Biochemist: The target is a stress responsive alpha-beta barrel protein from Alteromonas. Where does the minibinder sit on it?

Structural biologist: Across two helical stretches and an adjoining loop. All the structures and binding outcomes here come from computational prediction, not measurement.

Biochemist: The target sequence is: MTDIKRRQFVTSAGALASFAVLPASASSPSSLPSASAKSSSMKNSMLPPILHMVYFWLNNPGSNEDRAKLIAGLESLKAIPQIHSLHIGVPANTLKRDVIDNSFDVSELMFFESIEAQNEYQSHPIHKQFVEQCSDLWRKVIVRDSVSV

The starting binder, our first reference, is: QSEEEEIEEEAEVEAGRLAALMYLEALASGKVTEEEAKKKYEELFELYREGFKERFRRERAAARKAKQAQ

Predicted complex (target, then binder):
């Protein structure tokens, strides 16, 4: 059973949007300045207080297969209910600046409602499964946890 | 359709998508047999399905609470 239920269109809109319902870093839309100022202030005040930032360096950074496997593993974390929101990324192709560290291969950014929610995430069976399946893919991980002021 | 039935249906769709993705990645790795990959898929499907059910319950409860506060 290799292709179970991927074609189910009855529920397609709801589930993917559930963790992206609050795009924490959504840039100001191309809308009017007054709307962007109001929206920006309100969105910032509603963000959960705990930010968990993770950067991965692959053992084999030239391997698209290894990168895809790590990204797939990170996608599976979306099933962990304690995660408020999750962004999975690669280095952005922004203008080159000396302060930008684009040396990582894959990034993971999560918001949590509390330190306890993050602790529950860390001990969650799905997180353990992710580490078991994927930890051989990377040579280095850096984690930065912060709390909003 | 009841709220719990909707939650179960949505969770099944998402869990199926992620478990299938992990199955395909396992096969592509060449490190496991097809039978090992199928067994892992079935285990992951159930694990993911239970996680999504809990997530969706929390989201619907939060939405009801936000509506009550208005």
């Amino acid at each position: 059973m290799t292709d179970i239920k991927r074609r189910q269109f009855v529920t397609s809109a709801g589930a993917l949007a559930s963790f992206a319902v609050l795009p924490a870093s959504a840039s100001s839309p191309s809308s009017l300045p007054s709307a962007s100022a109001k929206s920006s202030s309100m969105k910032n005040s509603m963000l959960p207080p705990i930010l968990h930032m993770v950067y991965f360096w692959l053992n084999n950074p030239g391997s698209n297969e290894d990168r895809a496997k790590l990204i797939a593993g990170l996608e599976s974390l979306k099933a962990i209910p304690q995660i408020h929101s999750l962004h999975i990324g690669v280095p952005a192709n922004t203008l080159k600046r000396d302060v930008i560290d684009n040396s990582f291969d894959v990034s993971e950014l999560m918001f949590f409602e509390s330190i306890e929610a993050q602790n529950e995430y860390q001990s969650h069976p799905i997180h353990k499964q992710f580490v078991e399946q994927c930890s051989d893919l990377w040579r280095k991980v850096i984690v930065r946890d912060s709390v909003s002021v | 359709q009841s709220e719990e039935e909707e939650i179960e249906e949505e969770a099944e769709v998402e869990a199926g998508r992620l478990a299938a993705l992990m199955y395909l990645e396992a096969l592509a790795s060449g490190k496991v047999t097809e039978e090992e990959a199928k067994k892992k898929y079935e285990e992951l499907f159930e694990l993911y399905r239970e996680g999504f059910k809990e997530r969706f319950r929390r989201e619907r409860a939060a939405a009801r609470k936000a509506k009550q506060a208005q």

What does G16M/L24I do to that binder?

Structural biologist: Predicted affinity is essentially unchanged. Both positions lie in the binder's first helix, and neither keeps a lasting contact with the target before or after. The binder moves somewhat, but the new side chains add nothing evident. The reference stays.

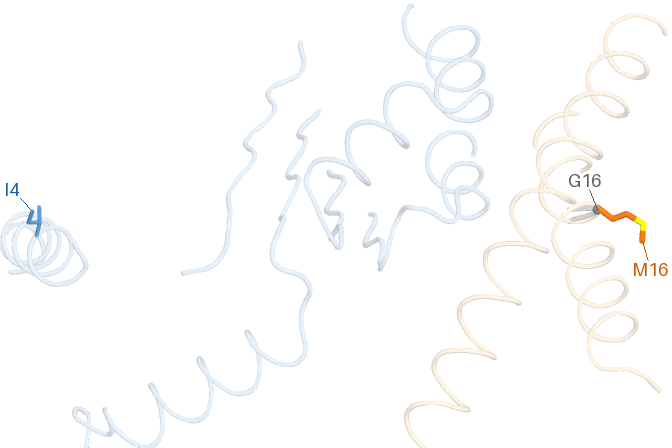
G16M near target I4, with the old side chain in gray, the new one in orange and target residues in blue. Throughout, dashed lines are the polar contacts of just the one model drawn; the description keeps to bonds found in a majority of the models.

Biochemist: And E54S/F56L, in the second helix?

Structural biologist: Predicted affinity is much lower. Binder E54 rests against target P81, which the shorter serine only grazes. Position 56 has no stable contact either way. The binder also moves, and its M22 leaves target G73. Less cover for the proline may matter, but I can't separate the two mutations.

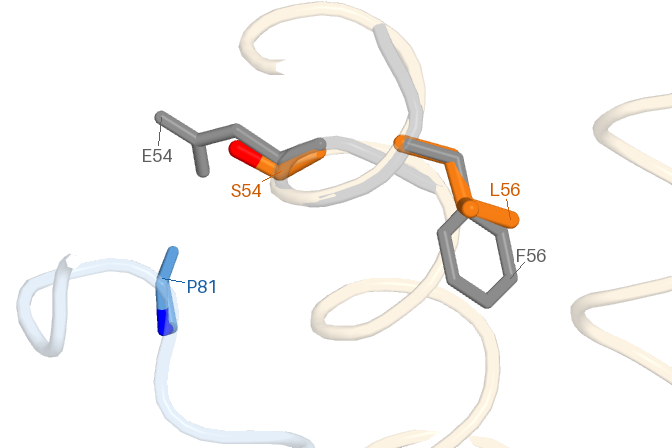
E54S/F56L and target P81, with the old binder overlaid on the new pose.

Biochemist: What about E25K/R58H?

Structural biologist: That pair is predicted to impair binding severely. In the first helix, E25 lies against target K69, whereas lysine hydrogen bonds to the backbone of target Q133 instead. In the second, histidine loses R58's contact with target P81. Binder M22 and Y48 also come off target G73 and A79, respectively. Charge repulsion from K69 and the lost proline contact are both plausible causes.

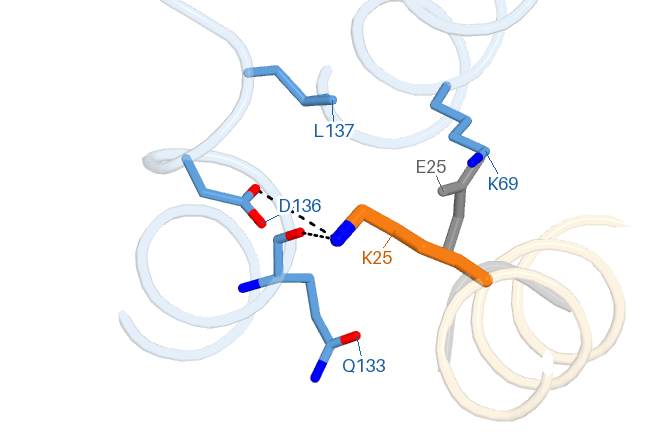
E25K with target K69, Q133, D136 and L137, the old binder overlaid on the new pose.

Biochemist: How does K40T/L47H fare?

Structural biologist: Predicted affinity decreases sharply, and the binder can no longer be placed reliably. In the reference's second helix, K40 brushes target Q129 and Q133, while L47 sits against target P125 and I126. A polar histidine may suit that nonpolar patch poorly, but there are no dependable new contacts to judge from, and both positions change together.

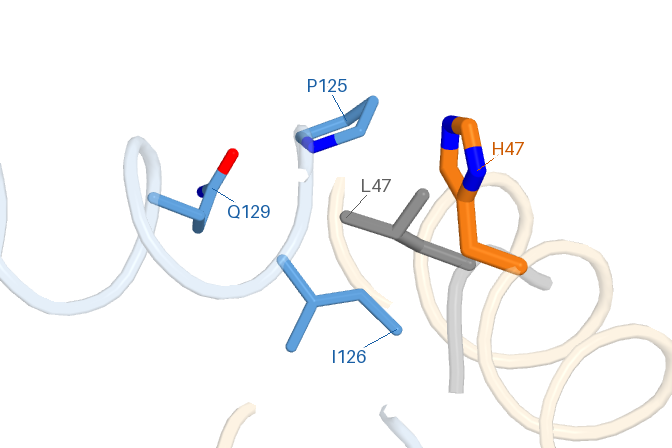
L47H with target P125, I126 and Q129.

Biochemist: What happens with R55K?

Structural biologist: Predicted affinity is higher. From the second helix, arginine hydrogen bonds to the target backbone at K78, I80 and I83 and leans on P81. Lysine keeps the K78 bond and the proline contact as the binder resettles. Losing hydrogen bonds doesn't explain a gain, though the slimmer side chain may fit this loop more easily. This design becomes the reference.

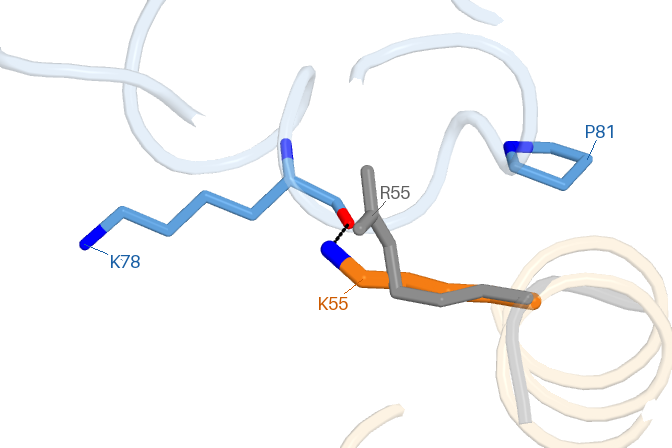
R55K with target K78 and P81, the old binder overlaid on the new pose.

Biochemist: And M22E?

Structural biologist: It is predicted to impair binding greatly. Methionine, in the first helix, covers target A72 and G73, where tiny side chains leave room for a flexible nonpolar group. Glutamate merely skims target S76, and binder L21 loses target A72 too. Burying a charge on that surface is probably too costly.

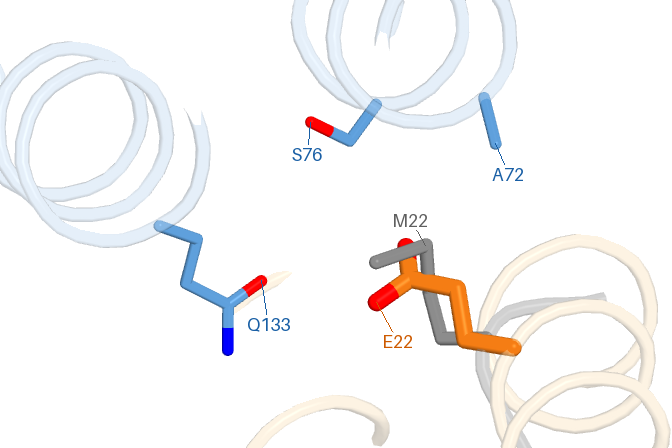
M22E with target A72, S76 and Q133, the old binder overlaid on the new pose.

Biochemist: Next door, what does L21F do?

Structural biologist: Predicted affinity decreases. Leucine touches target A72 and E75, but phenylalanine keeps only A72. The binder adjusts and its K55 gains a hydrogen bond to the backbone of target I83, without a net benefit. The rigid ring seems a poorer fit than leucine.

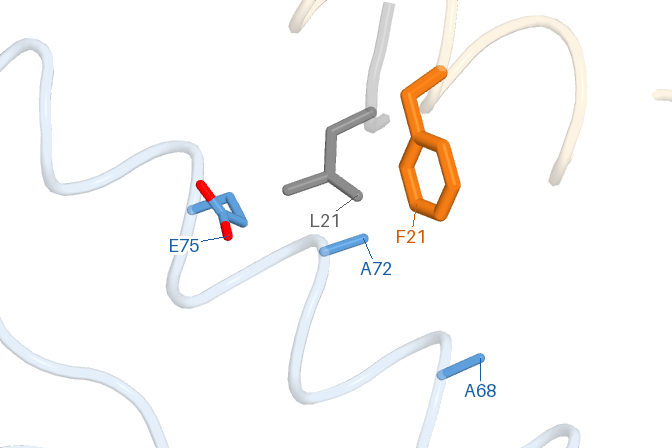
L21F with target A68, A72 and E75.

Biochemist: What about L18W/F52W?

Structural biologist: Predicted affinity is lower. In the first helix, W18 keeps leucine's contacts with target E75 and S76 and adds A72. In the second, W52 meets target K78 and A79, as phenylalanine does. Yet the binder adopts a different orientation, so one or both larger rings may not fit the original arrangement. Touching more of the target is no guarantee.

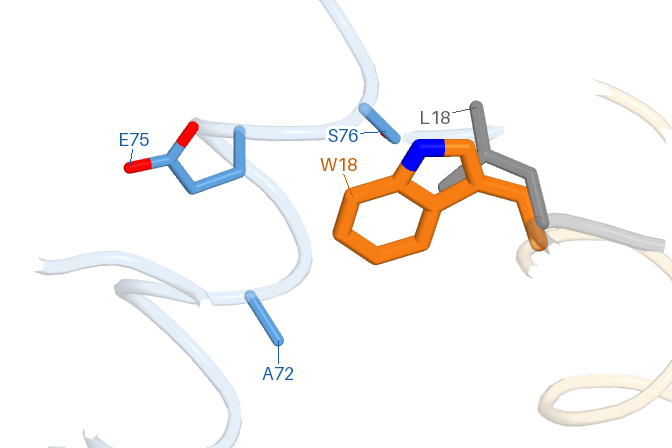
L18W with target A72, E75 and S76, the old binder overlaid on the new pose.

Biochemist: And L21E?

Structural biologist: This is predicted to impair binding. Glutamate holds neither of leucine's contacts, target A72 and E75, and the acidic E75 may repel it. Together with L21F, that suggests a preference for a moderately sized aliphatic side chain.

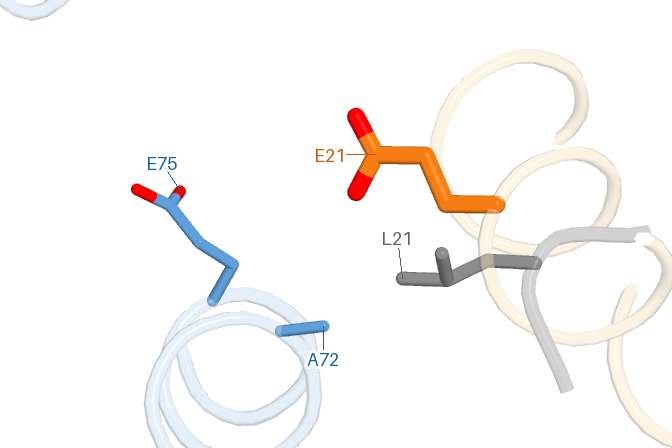
L21E with target A72 and E75.

Biochemist: How does A20Y turn out?

Structural biologist: It is predicted to improve binding. This first-helix alanine has no lasting partner, while tyrosine reaches Q8 near the target's N terminus. With a change in seating, binder K38 also meets target I4. The gain may come from engaging this extra segment. A20Y joins R55K in the reference.

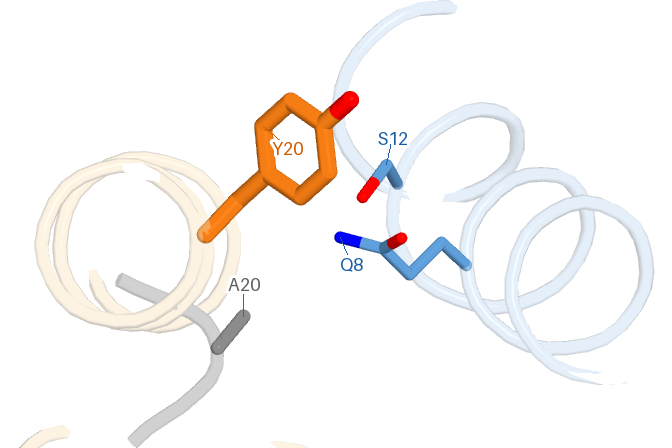
A20Y with target Q8 and S12.

Biochemist: What does K38E do?

Structural biologist: Predicted affinity stays about level. Lysine, in the second helix, touches target I4 and lies near the likewise positive target R7. Glutamate keeps the I4 contact and removes that charge conflict, which apparently costs little. The reference keeps K38.

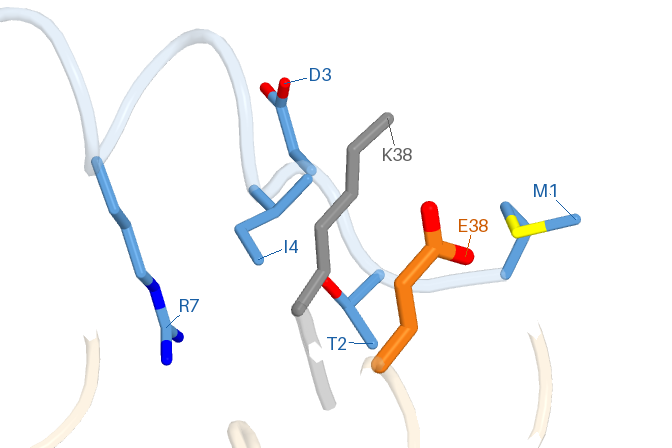
K38E with target M1, T2, D3, I4 and R7.

Biochemist: And L27Y/F56L?

Structural biologist: Predicted affinity is far lower. Neither position, one in each helix, holds onto the target before or after, although the binder moves and its K38 loses target I4. The contacts don't explain so large a drop. F56L appears in both this design and E54S/F56L, so phenylalanine may support the binder's own fold, but it is never changed alone.

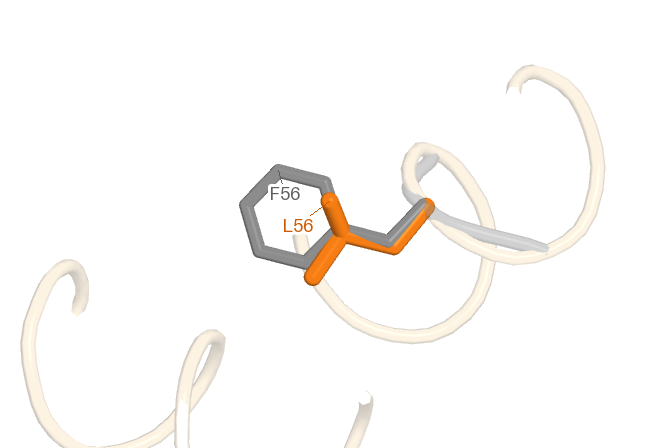
F56L, with the old binder overlaid on the new pose and no target residue near enough to draw.

Biochemist: What comes of E14R/L44E?

Structural biologist: Predicted affinity decreases steeply. Position 14, in the first helix, stays clear of the target. In the second, glutamate keeps L44's contact with target Q129 and adds hydrogen bonds to Q129 and Q133. But binder E25 leaves target K69, binder K40 loses a hydrogen bond to Q129, and binder K55 trades its backbone bond from target K78 to I83. The new bonds may not repay that rearrangement, though either mutation could cause it.

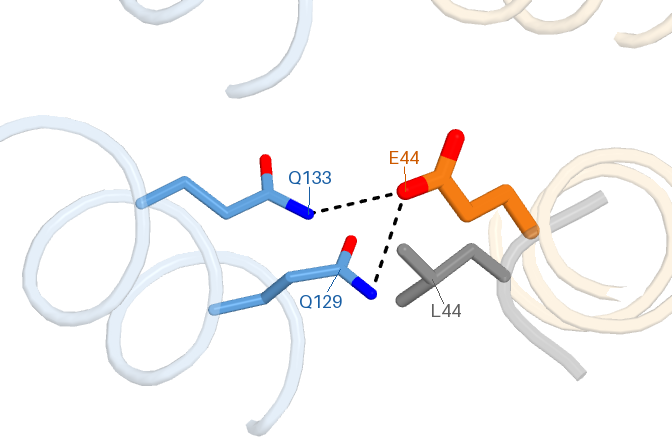
L44E with target Q129 and Q133.

Biochemist: How about E25V/K38E?

Structural biologist: Predicted affinity increases. E25 touches target K69 and A72. Valine keeps K69, and as the binder resettles, the backbone of its A28 hydrogen bonds to that lysine. E38 now loses target I4. Since K38E alone makes little difference to the same reference, E25V is the likelier contributor, perhaps because a compact side chain lets the helix approach K69. Both mutations enter the reference.

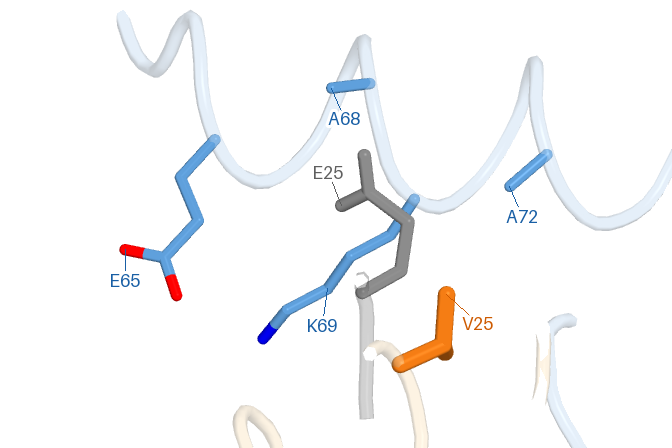
E25V with target E65, A68, K69 and A72.

Biochemist: And A28K?

Structural biologist: Predicted affinity hardly moves. Lysine at this end of the first helix only brushes target E65 and K69, and alanine's backbone hydrogen bond to K69 is gone. That bond therefore seems dispensable, at least with lysine here. The reference keeps A28.

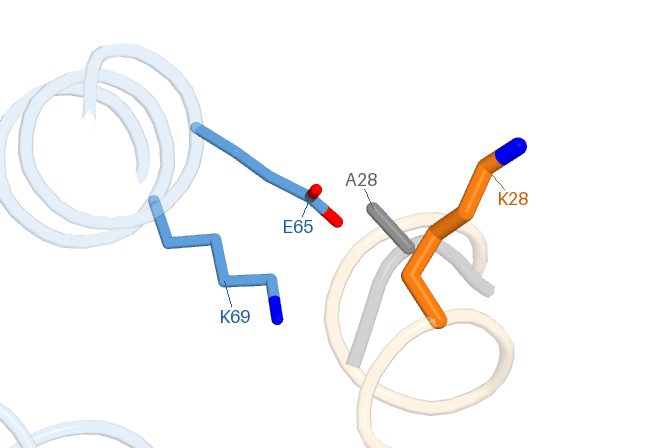
A28K with target E65 and K69.

Biochemist: What does Y23R/K55I give?

Structural biologist: There is no clear change in predicted affinity. Position 23, in the first helix, has no stable target contact either way. Isoleucine gives up K55's hydrogen bond to the backbone of target K78 but nestles against A79 and P81. Elsewhere, binder K40 forms a salt bridge with target E132, the backbone of binder M22 hydrogen bonds to target Q133, and binder R58 bonds to the backbone of target P81. These gains may offset the loss, and the reference stands.

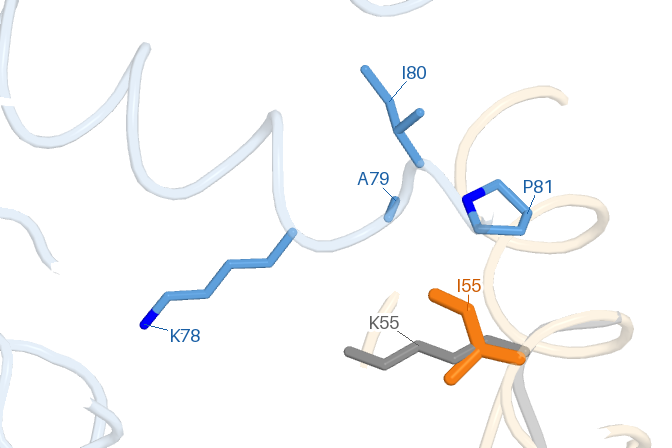
K55I with target K78, A79, I80 and P81, the old binder overlaid on the new pose.

Biochemist: So which design is best overall?

Structural biologist: The one carrying A20Y/E25V/K38E/R55K. Its predicted affinity is much higher than the starting binder's, and its interface is modelled with confidence.

Its sequence is: QSEEEEIEEEAEVEAGRLAYLMYLVALASGKVTEEEAEKKYEELFELYREGFKEKFRRERAAARKAKQAQ

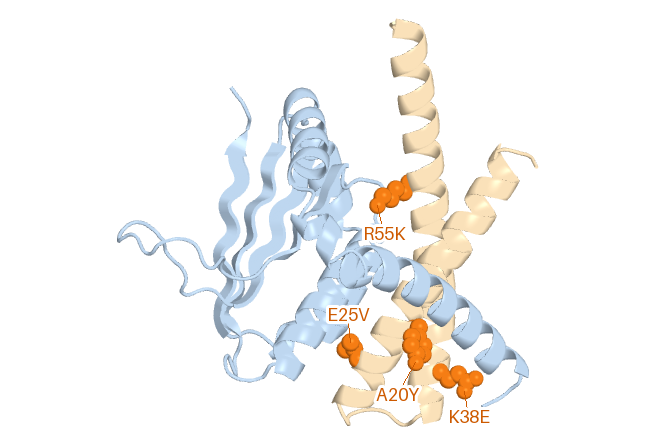
The whole final complex, with the target in pale blue, the binder in pale orange and side chains that differ from the start as orange spheres.

Biochemist: What does this target want from a binder?

Structural biologist: The predictions favor a largely nonpolar face. From the binder's first helix, L18, L21 and M22 cover the target around A72, G73, E75 and S76, with the clearest evidence for leucine at 21 and methionine at 22. A compact valine at 25 appears to suit target K69. Tyrosine is favored over alanine at 20, although its contact with target Q8 doesn't persist in the final model.

From the second helix, L44 meets target Q129, L47 covers target P125 and I126, and aromatic Y48 and F52 converge on target A79. The long side chains of binder E54, K55 and R58 surround target P81, with lysine favored over arginine at 55. At the rim, binder K31 pairs with target D136 and binder K40 hydrogen bonds to target Q129. Most of these positions are never varied alone, so their preferences are less certain.

The predictions argue against glutamate at binder positions 21 and 22, and phenylalanine at 21. More tentatively, they disfavor tryptophans at 18 and 52, polar replacements at 44 and 47, lysine at 25, shorter side chains at 54 and 58, and replacing F56, even though it makes no lasting contact with the target.